A minibinder for a Eubacteriales nucleotidyltransferase substrate binding protein

The site on this nucleotidyltransferase substrate binding protein from Eubacteriales mixes charged, polar and hydrophobic side chains along neighbouring helices. Covering such a surface displaces water from all of them, so a binder has to fit the nonpolar parts while giving buried polar groups new partners. The binder here has 72 residues and lays two helices across the site.

Target sequence: MLQKVENYRRAVERLREALSDLAQNPDSTVIRDGVIQRFEFTFELAWKSLREYLEDQGADMSGIVLSKQVFKAAYAAQIISDQQVWLDMLASRNITSHVYDDAQAARVVADISDRYIGPLSTLAERYLGA

Starting binder sequence: PLAGETPEERRRRLRREAEEMLRNLLAFMAKIRKRLGSDEASGKATDADAEAAHTLLTEEAAFLLGYIASML

Backbone model:
């Protein structure tokens, strides 16, 4: 658990670094793919770590195997404040798991930068990292 | 640990998760290789993009394999 929390914190930091790199090279499709890859990994770590955190706090997670079920439980437990942004992350993750065109990539990156990095960071700092 | 999960079940779950992450890393490497090939074929390839790709692939492999090793 503690090693997974530290790995998640580092995943968030690496995603921030990728966003900064893209801002300095906005036309780079390679750096953009790197942002998306780091988002995919960070999101995967986030919801799986959140599931284990809730279990460790005493929540009954039996029968909960999907990320959206984890977000519903986390919202009910007041661990996350905006369930919809986490569902949108899931939708973006599902888009990026297939071949995506430049327009899809740009929309996902904009959402990562504008909407997702904050909640991902908050989870690392306040609940998984504390 | 998940509720009702034995130590053996936990190890099998973590192995499956590690295998999935490895597959995702390999798919990402293939995606970058394909992107560079397409850019070269269409005349869009730059030395900066090739260098960025090499750095990114190296950093992703190091981080993800290190994560996988720490989890197993």
């Amino acid at each position: 658990m503690l090693q997974k929390v530290e790995n998640y914190r580092r995943a968030v930091e690496r995603l921030r670094e990728a966003l900064s790199d893209l801002a300095q090279n906005p036309d780079s499709t390679v750096i953009r793919d790197g942002v998306i890859q780091r988002f995919e990994f960070t999101f995967e770590l986030a919801w799986k770590s959140l599931r284990e955190y809730l279990e460790d706090q005493g929540a009954d997670m039996s029968g909960i195997v999907l990320s959206k079920q984890v977000f519903k439980a986390a919202y009910a437990a007041q661990i996350i404040s905006d369930q919809q942004v986490w569902l949108d992350m899931l939708a973006s993750r599902n888009i990026t798991s297939h071949v995506y065109d430049d327009a899809q990539a740009a929309r996902v990156v904009a959402d990562i930068s504008d909407r997702y990095i904050g909640p991902l960071s908050t989870l690392a700092e306040r609940y998984l990292g504390a | 640990p998940l509720a009702g999960e034995t130590p053996e079940e936990r190890r099998r779950r973590l192995r499956r998760e590690a295998e999935e992450m490895l597959r995702n890393l390999l798919a990402f490497m293939a995606k970058i290789r394909k992107r560079l090939g397409s850019d070269e074929a269409s005349g869009k390839a730059t030395d900066a993009d090739a260098e960025a790709a090499h750095t990114l692939l190296t950093e992703e492999a190091a981080f993800l394999l290190g994560y996988i090793a720490s989890m197993l």

Nothing here is measured: structures and binding outcomes are all computational predictions. Each candidate is built on, and compared with, the best design so far, called the working design.

The first candidate carries p.Arg13Trp in the binder's first helix, where the arginine forms a salt bridge with target Glu52 but sits near the positive charge of target Lys4. For this binder, the mutation is predicted to be binding-neutral. The tryptophan rests against Lys4, while contacts from the binder's opening loop to target Arg51 and Glu55 disappear. Relief of a repulsion may offset the lost attractions. The starting sequence remains the working design.

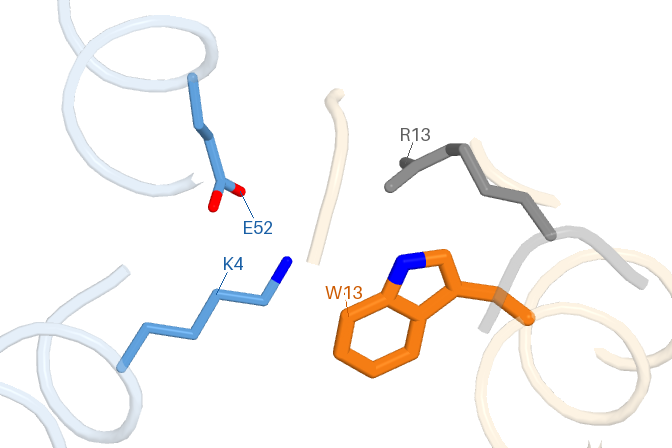
Binder p.Arg13Trp with target Lys4 and Glu52; close-ups show the old side chain in gray, the new one in orange and target residues in blue. In every panel, a dashed line is a polar contact in that particular model; the text goes by what most predictions agree on, which may be fewer bonds.

In the second helix, p.Leu64Gln replaces a leucine that lies against target Phe41. What this produces is much tighter predicted binding, and the candidate becomes the working design. The glutamine keeps the Phe41 contact and adds a hydrogen bond to target Gln37. It probably suits the spot because its methylene groups can meet the ring while its amide satisfies a polar neighbour. Shifts elsewhere may contribute, including new contacts from binder Asp49 to target Ser28 and Val30.

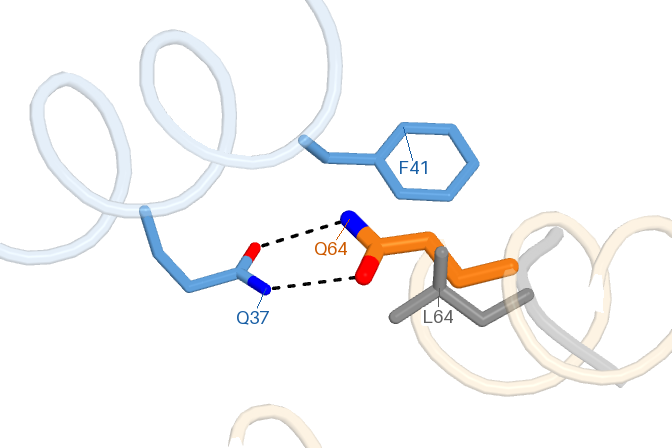
Binder p.Leu64Gln with target Gln37 and Phe41.

The mutation p.Lys31Glu reverses a charge in the first helix, where the lysine pairs with target Asp33 and donates a hydrogen bond to target Tyr100. Modelling suggests that the binder retains its affinity. The glutamate finds no lasting partner, so the lysine's interactions may be worth little more than the contacts with water that they replace. The working design keeps Lys31.

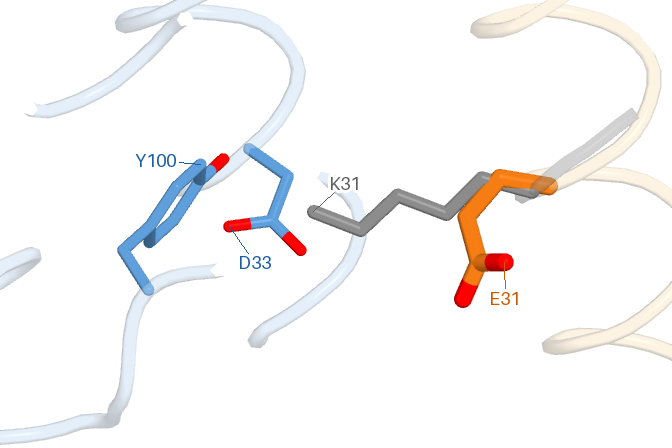
Binder p.Lys31Glu with target Asp33 and Tyr100.

The next candidate combines p.Leu2Val in the opening loop with p.Asn24Gln in the first helix. The leucine touches target Arg51 and Val65, and the asparagine only grazes target Arg93. Predicted binding is on par with the working design, and neither mutation is kept. The valine just reaches target Glu55 and the glutamine makes no stable contact, which suggests that both positions are peripheral.

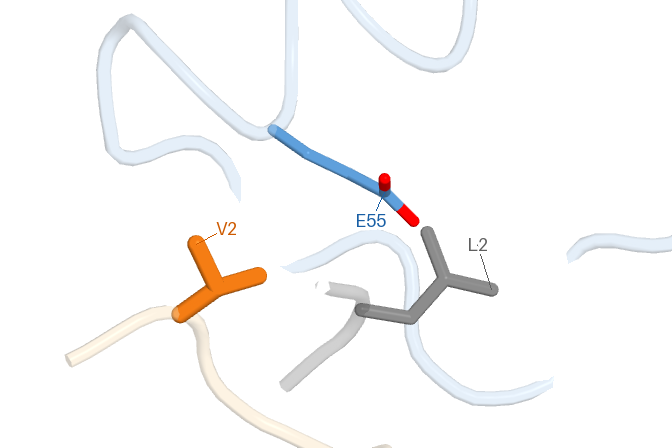
Binder p.Leu2Val near target Glu55, with the old binder superimposed on the new pose.

Another pair is p.Met21Leu in the first helix and p.Asp49Ile in the second. The methionine sits against target Phe41, while the aspartate hydrogen-bonds to target Ser28 and touches target Val30. Basically, the pair pushes predicted binding downward, and it is set aside. The leucine meets target Glu44 instead of Phe41, and the isoleucine keeps the Val30 contact but loses the hydrogen bond. Either loss could be responsible, and this candidate cannot separate them.

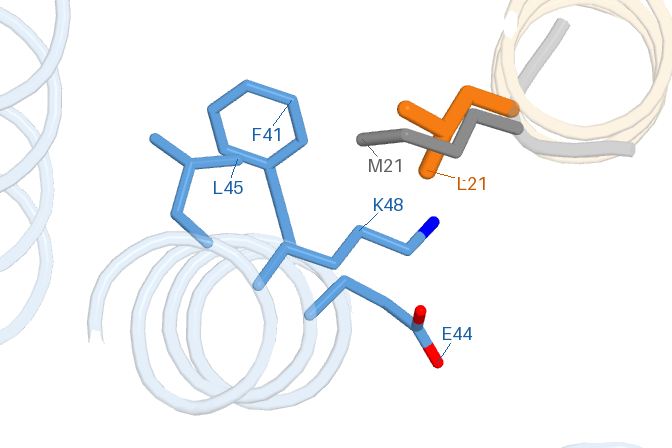
Binder p.Met21Leu with target Phe41, Glu44, Leu45 and Lys48.

In the second helix, p.Glu60Gln neutralizes a glutamate that forms salt bridges with target Arg14 and Arg38. The model suggests that this has little effect on recognition of the target. The glutamine still lies along Arg38 and hydrogen-bonds to it, which may make up for much of the lost charge pairing. The working design is unchanged.

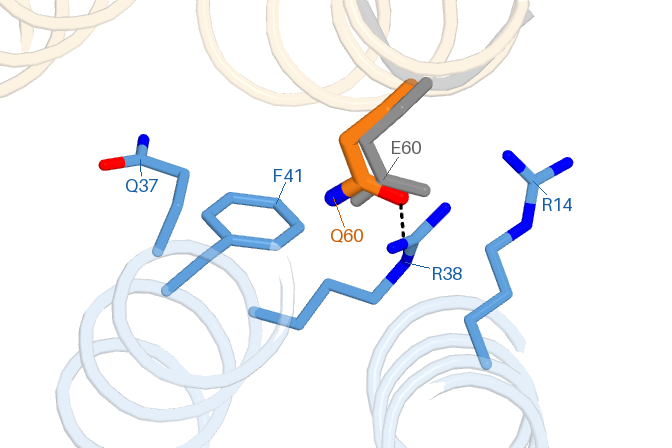
Binder p.Glu60Gln with target Arg14, Gln37, Arg38 and Phe41.

One position earlier, p.Glu59Asp shortens a glutamate that only brushes target Arg14. For this binder, the mutation is expected neither to help nor to hinder binding. The aspartate does form a salt bridge with Arg14, but binder Phe63 loses touch with target Asn7. The two may cancel, or the added ion pair may simply be worth little. The mutation is not carried forward.

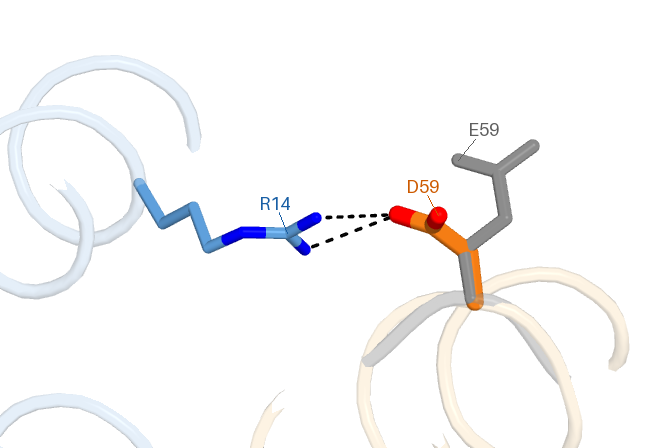
Binder p.Glu59Asp with target Arg14.

The mutation p.Phe63Leu removes a second-helix ring that nestles among target Asn7, Arg10, Ala11, Arg14 and Phe41. What it produces in the model is essentially unaltered binding. Of those partners, the leucine reaches only Arg14. Small gains at binder Phe28 and Arg35 may compensate, but the contacts do not fully explain the tolerance. Phe63 stays in the working design.

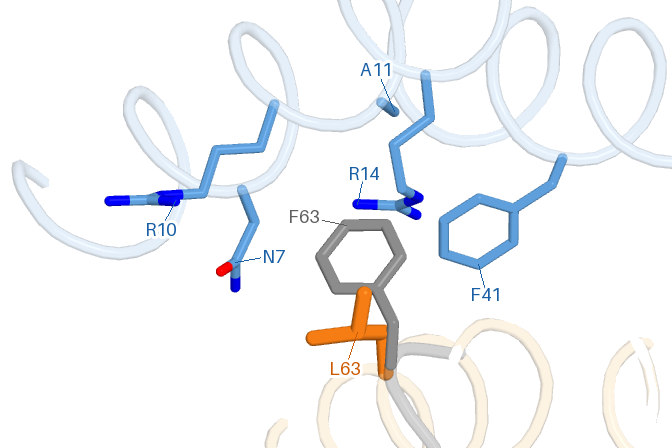
Binder p.Phe63Leu with target Asn7, Arg10, Ala11, Arg14 and Phe41.

In the first helix, p.Asn24Asp puts a negative charge in place of the asparagine that skims target Arg93. Modelling suggests that affinity stays about where it is. The aspartate makes a salt bridge with Arg93, but at the rim of an interface, water probably screens much of that attraction. The mutation is not kept.

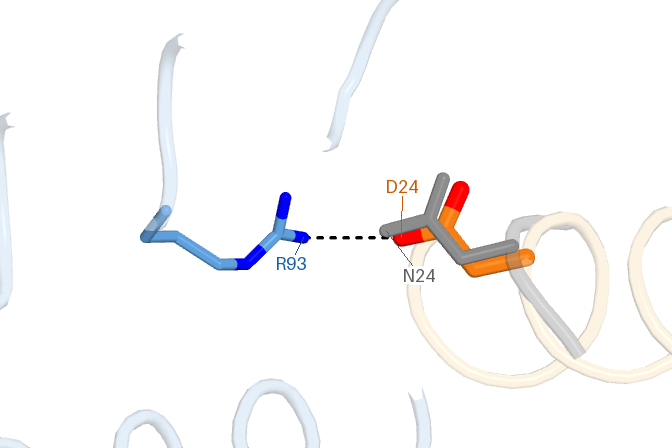
Binder p.Asn24Asp with target Arg93.

Early in the second helix, p.Asp49Pro replaces the aspartate that bonds to target Ser28 and rests on target Val30. This candidate is predicted to bind far more loosely than the working design and is dropped. The proline scarcely reaches either residue, and more distant contacts rearrange, with binder Lys31 losing its salt bridge to target Asp33. Both candidates that replace Asp49 lose the Ser28 hydrogen bond and fare worse, suggesting that it helps seat this end of the helix. Proline may also distort the local backbone.

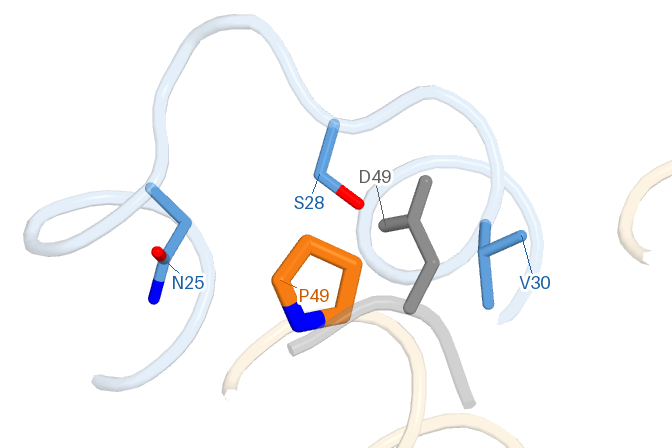
Binder p.Asp49Pro with target Asn25, Ser28 and Val30.

Two second-helix mutations come together in p.Ala53Trp and p.Glu60Asp. The alanine is in marginal contact with target Val30, and the glutamate bridges target Arg14 and Arg38 while lying along the latter. In effect, the pair moves predicted binding nowhere, and it is not adopted. The tryptophan finds no steady hold on the target, and the aspartate keeps both salt bridges but gives up the packing against Arg38. Added bulk seems to bring little when it has no surface to settle on.

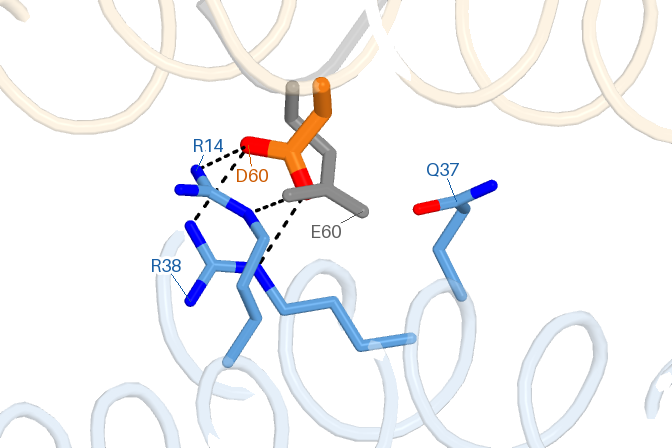
Binder p.Glu60Asp with target Arg14, Gln37 and Arg38.

The following candidate pairs p.Leu56Phe with p.Glu60Asp, one helical turn apart. The leucine touches target Gly34, and the glutamate again starts out paired with target Arg14 and Arg38. The model suggests that the combination enhances recognition of the target, and it becomes the working design. The phenylalanine spreads across target Val30, Ile31, Gly34 and Arg38, while the aspartate preserves both salt bridges. Glycine has no side chain and can leave a hollow on a helix, which the ring plausibly fills. The shorter acid might also make room for it, and since p.Leu56Phe is never tried alone, the gain belongs to the pair.

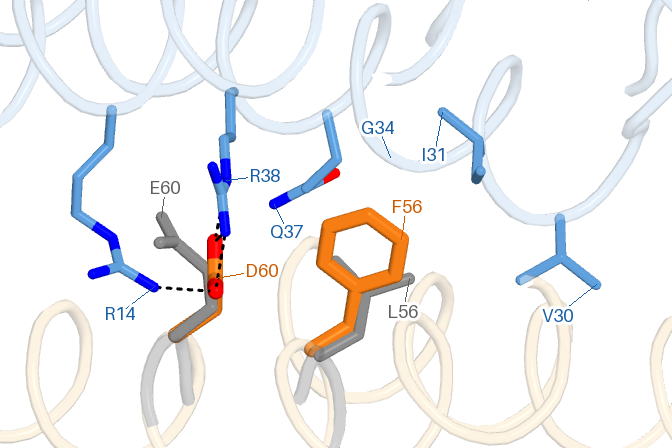
Binder p.Leu56Phe and p.Glu60Asp with target Arg14, Val30, Ile31, Gly34, Gln37 and Arg38.

The mutation p.Glu51Arg reverses the charge of a second-helix residue that has no regular partner on the target. For this binder, it is computed to be binding-neutral. The arginine also stays clear of the target, which probably explains why either charge serves. The working design keeps Glu51.

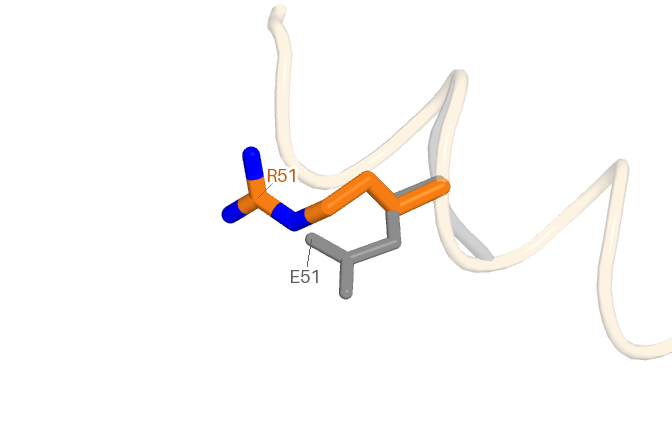
Binder p.Glu51Arg, with no target residue near enough to draw.

A further candidate joins p.Glu51Arg to p.Leu36Tyr, which replaces a first-helix leucine in glancing contact with target Val30. What the two produce is much the same predicted binding, and neither is retained. The tyrosine settles against Val30, the arginine remains unengaged, and binder Phe28 loses contact with target Asp33. One small contact may simply be traded for another.

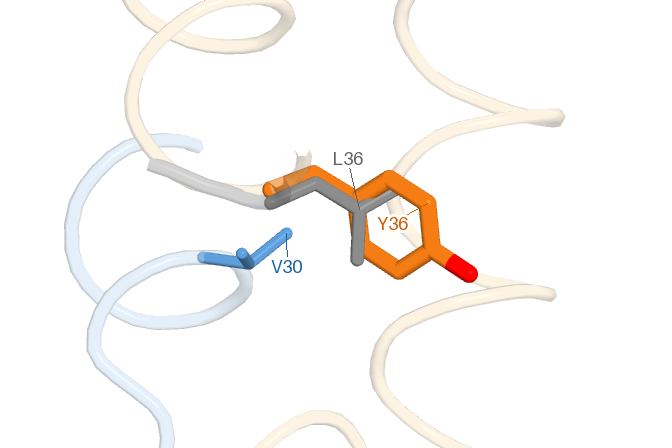
Binder p.Leu36Tyr with target Val30.

In the second helix, p.Phe56Asp puts a small acid in place of the ring covering target Val30, Ile31, Gly34 and Arg38. Modelling suggests that the binder loses a great deal of affinity, so Phe56 stays. The aspartate forms salt bridges with target Arg14 and Arg38, but it gives up the hydrophobic packing and approaches the negative charge of target Asp21. Hydrogen bonds from binder Asp39 to target Thr29 and from binder Asp49 to target Ser28 also vanish. Extra ion pairs with arginines that binder Asp60 already serves apparently cannot repay these losses.

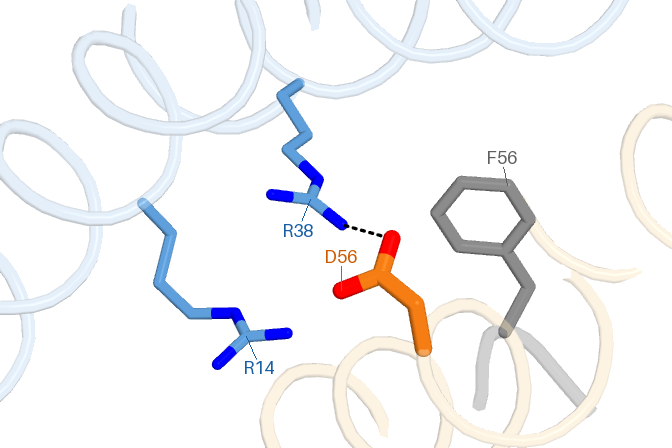
Binder p.Phe56Asp with target Arg14 and Arg38, with the old binder superimposed on the new pose.

Two turns along, p.Phe63Glu puts an acid in place of the ring that meets target Asn7, Arg10, Ala11, Arg14 and Phe41. Predicted binding is about level with the working design, which stands. The glutamate forms salt bridges with target Arg10 and Arg14 and still touches Phe41, while binder Asn24 gains hydrogen bonds to target Gln37 and Glu40. Since leucine is also tolerated here, the position seems to accept quite different chemistries.

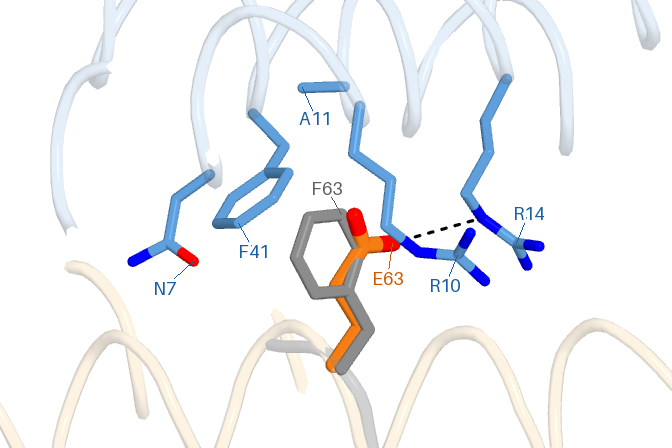
Binder p.Phe63Glu with target Asn7, Arg10, Ala11, Arg14 and Phe41.

The best design overall carries p.Leu56Phe, p.Glu60Asp and p.Leu64Gln. It is predicted to bind far better than the starting sequence, and its interface is modelled with confidence.

Final binder sequence: PLAGETPEERRRRLRREAEEMLRNLLAFMAKIRKRLGSDEASGKATDADAEAAHTFLTEDAAFQLGYIASML

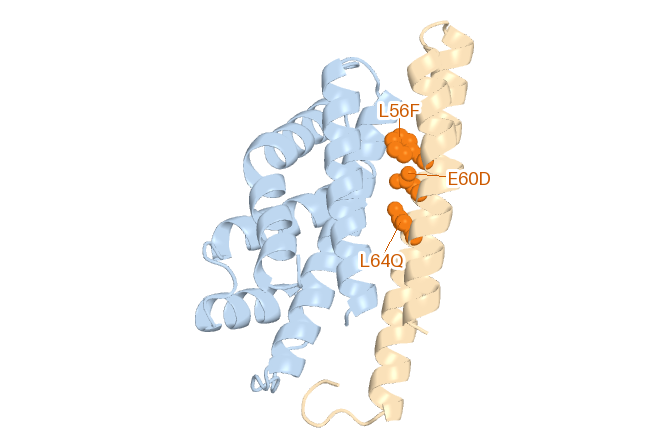
The whole final complex, with the target in pale blue, the binder in pale orange and the side chains that differ from the start as orange spheres.

The predictions favor a binder anchored through its second helix. At binder position 64 they prefer glutamine to leucine, probably because it bonds to target Gln37 while still touching target Phe41. At position 56 they favor a large hydrophobic side chain over target Val30, Ile31 and Gly34, and the best combination tried is phenylalanine there with aspartate at position 60, facing target Arg14 and Arg38. At position 49 they favor aspartate, with its hydrogen bond to target Ser28. Binder Met21, against target Phe41, is prudent to keep, although its contribution is not isolated. Binder Phe28, Arg35 and Tyr67 also line the interface but are never varied.

Binder positions 2, 13, 24, 31, 36, 51, 53, 59 and 63 tolerate the substitutions tried, and added salt bridges alone bring no predicted gain. The changes to avoid are an aspartate over the hydrophobic patch at position 56, a proline at position 49, and p.Met21Leu together with p.Asp49Ile. In these models, the target prefers to have the patch around its Gly34 covered and its Ser28 and Gln37 supplied with hydrogen-bond partners.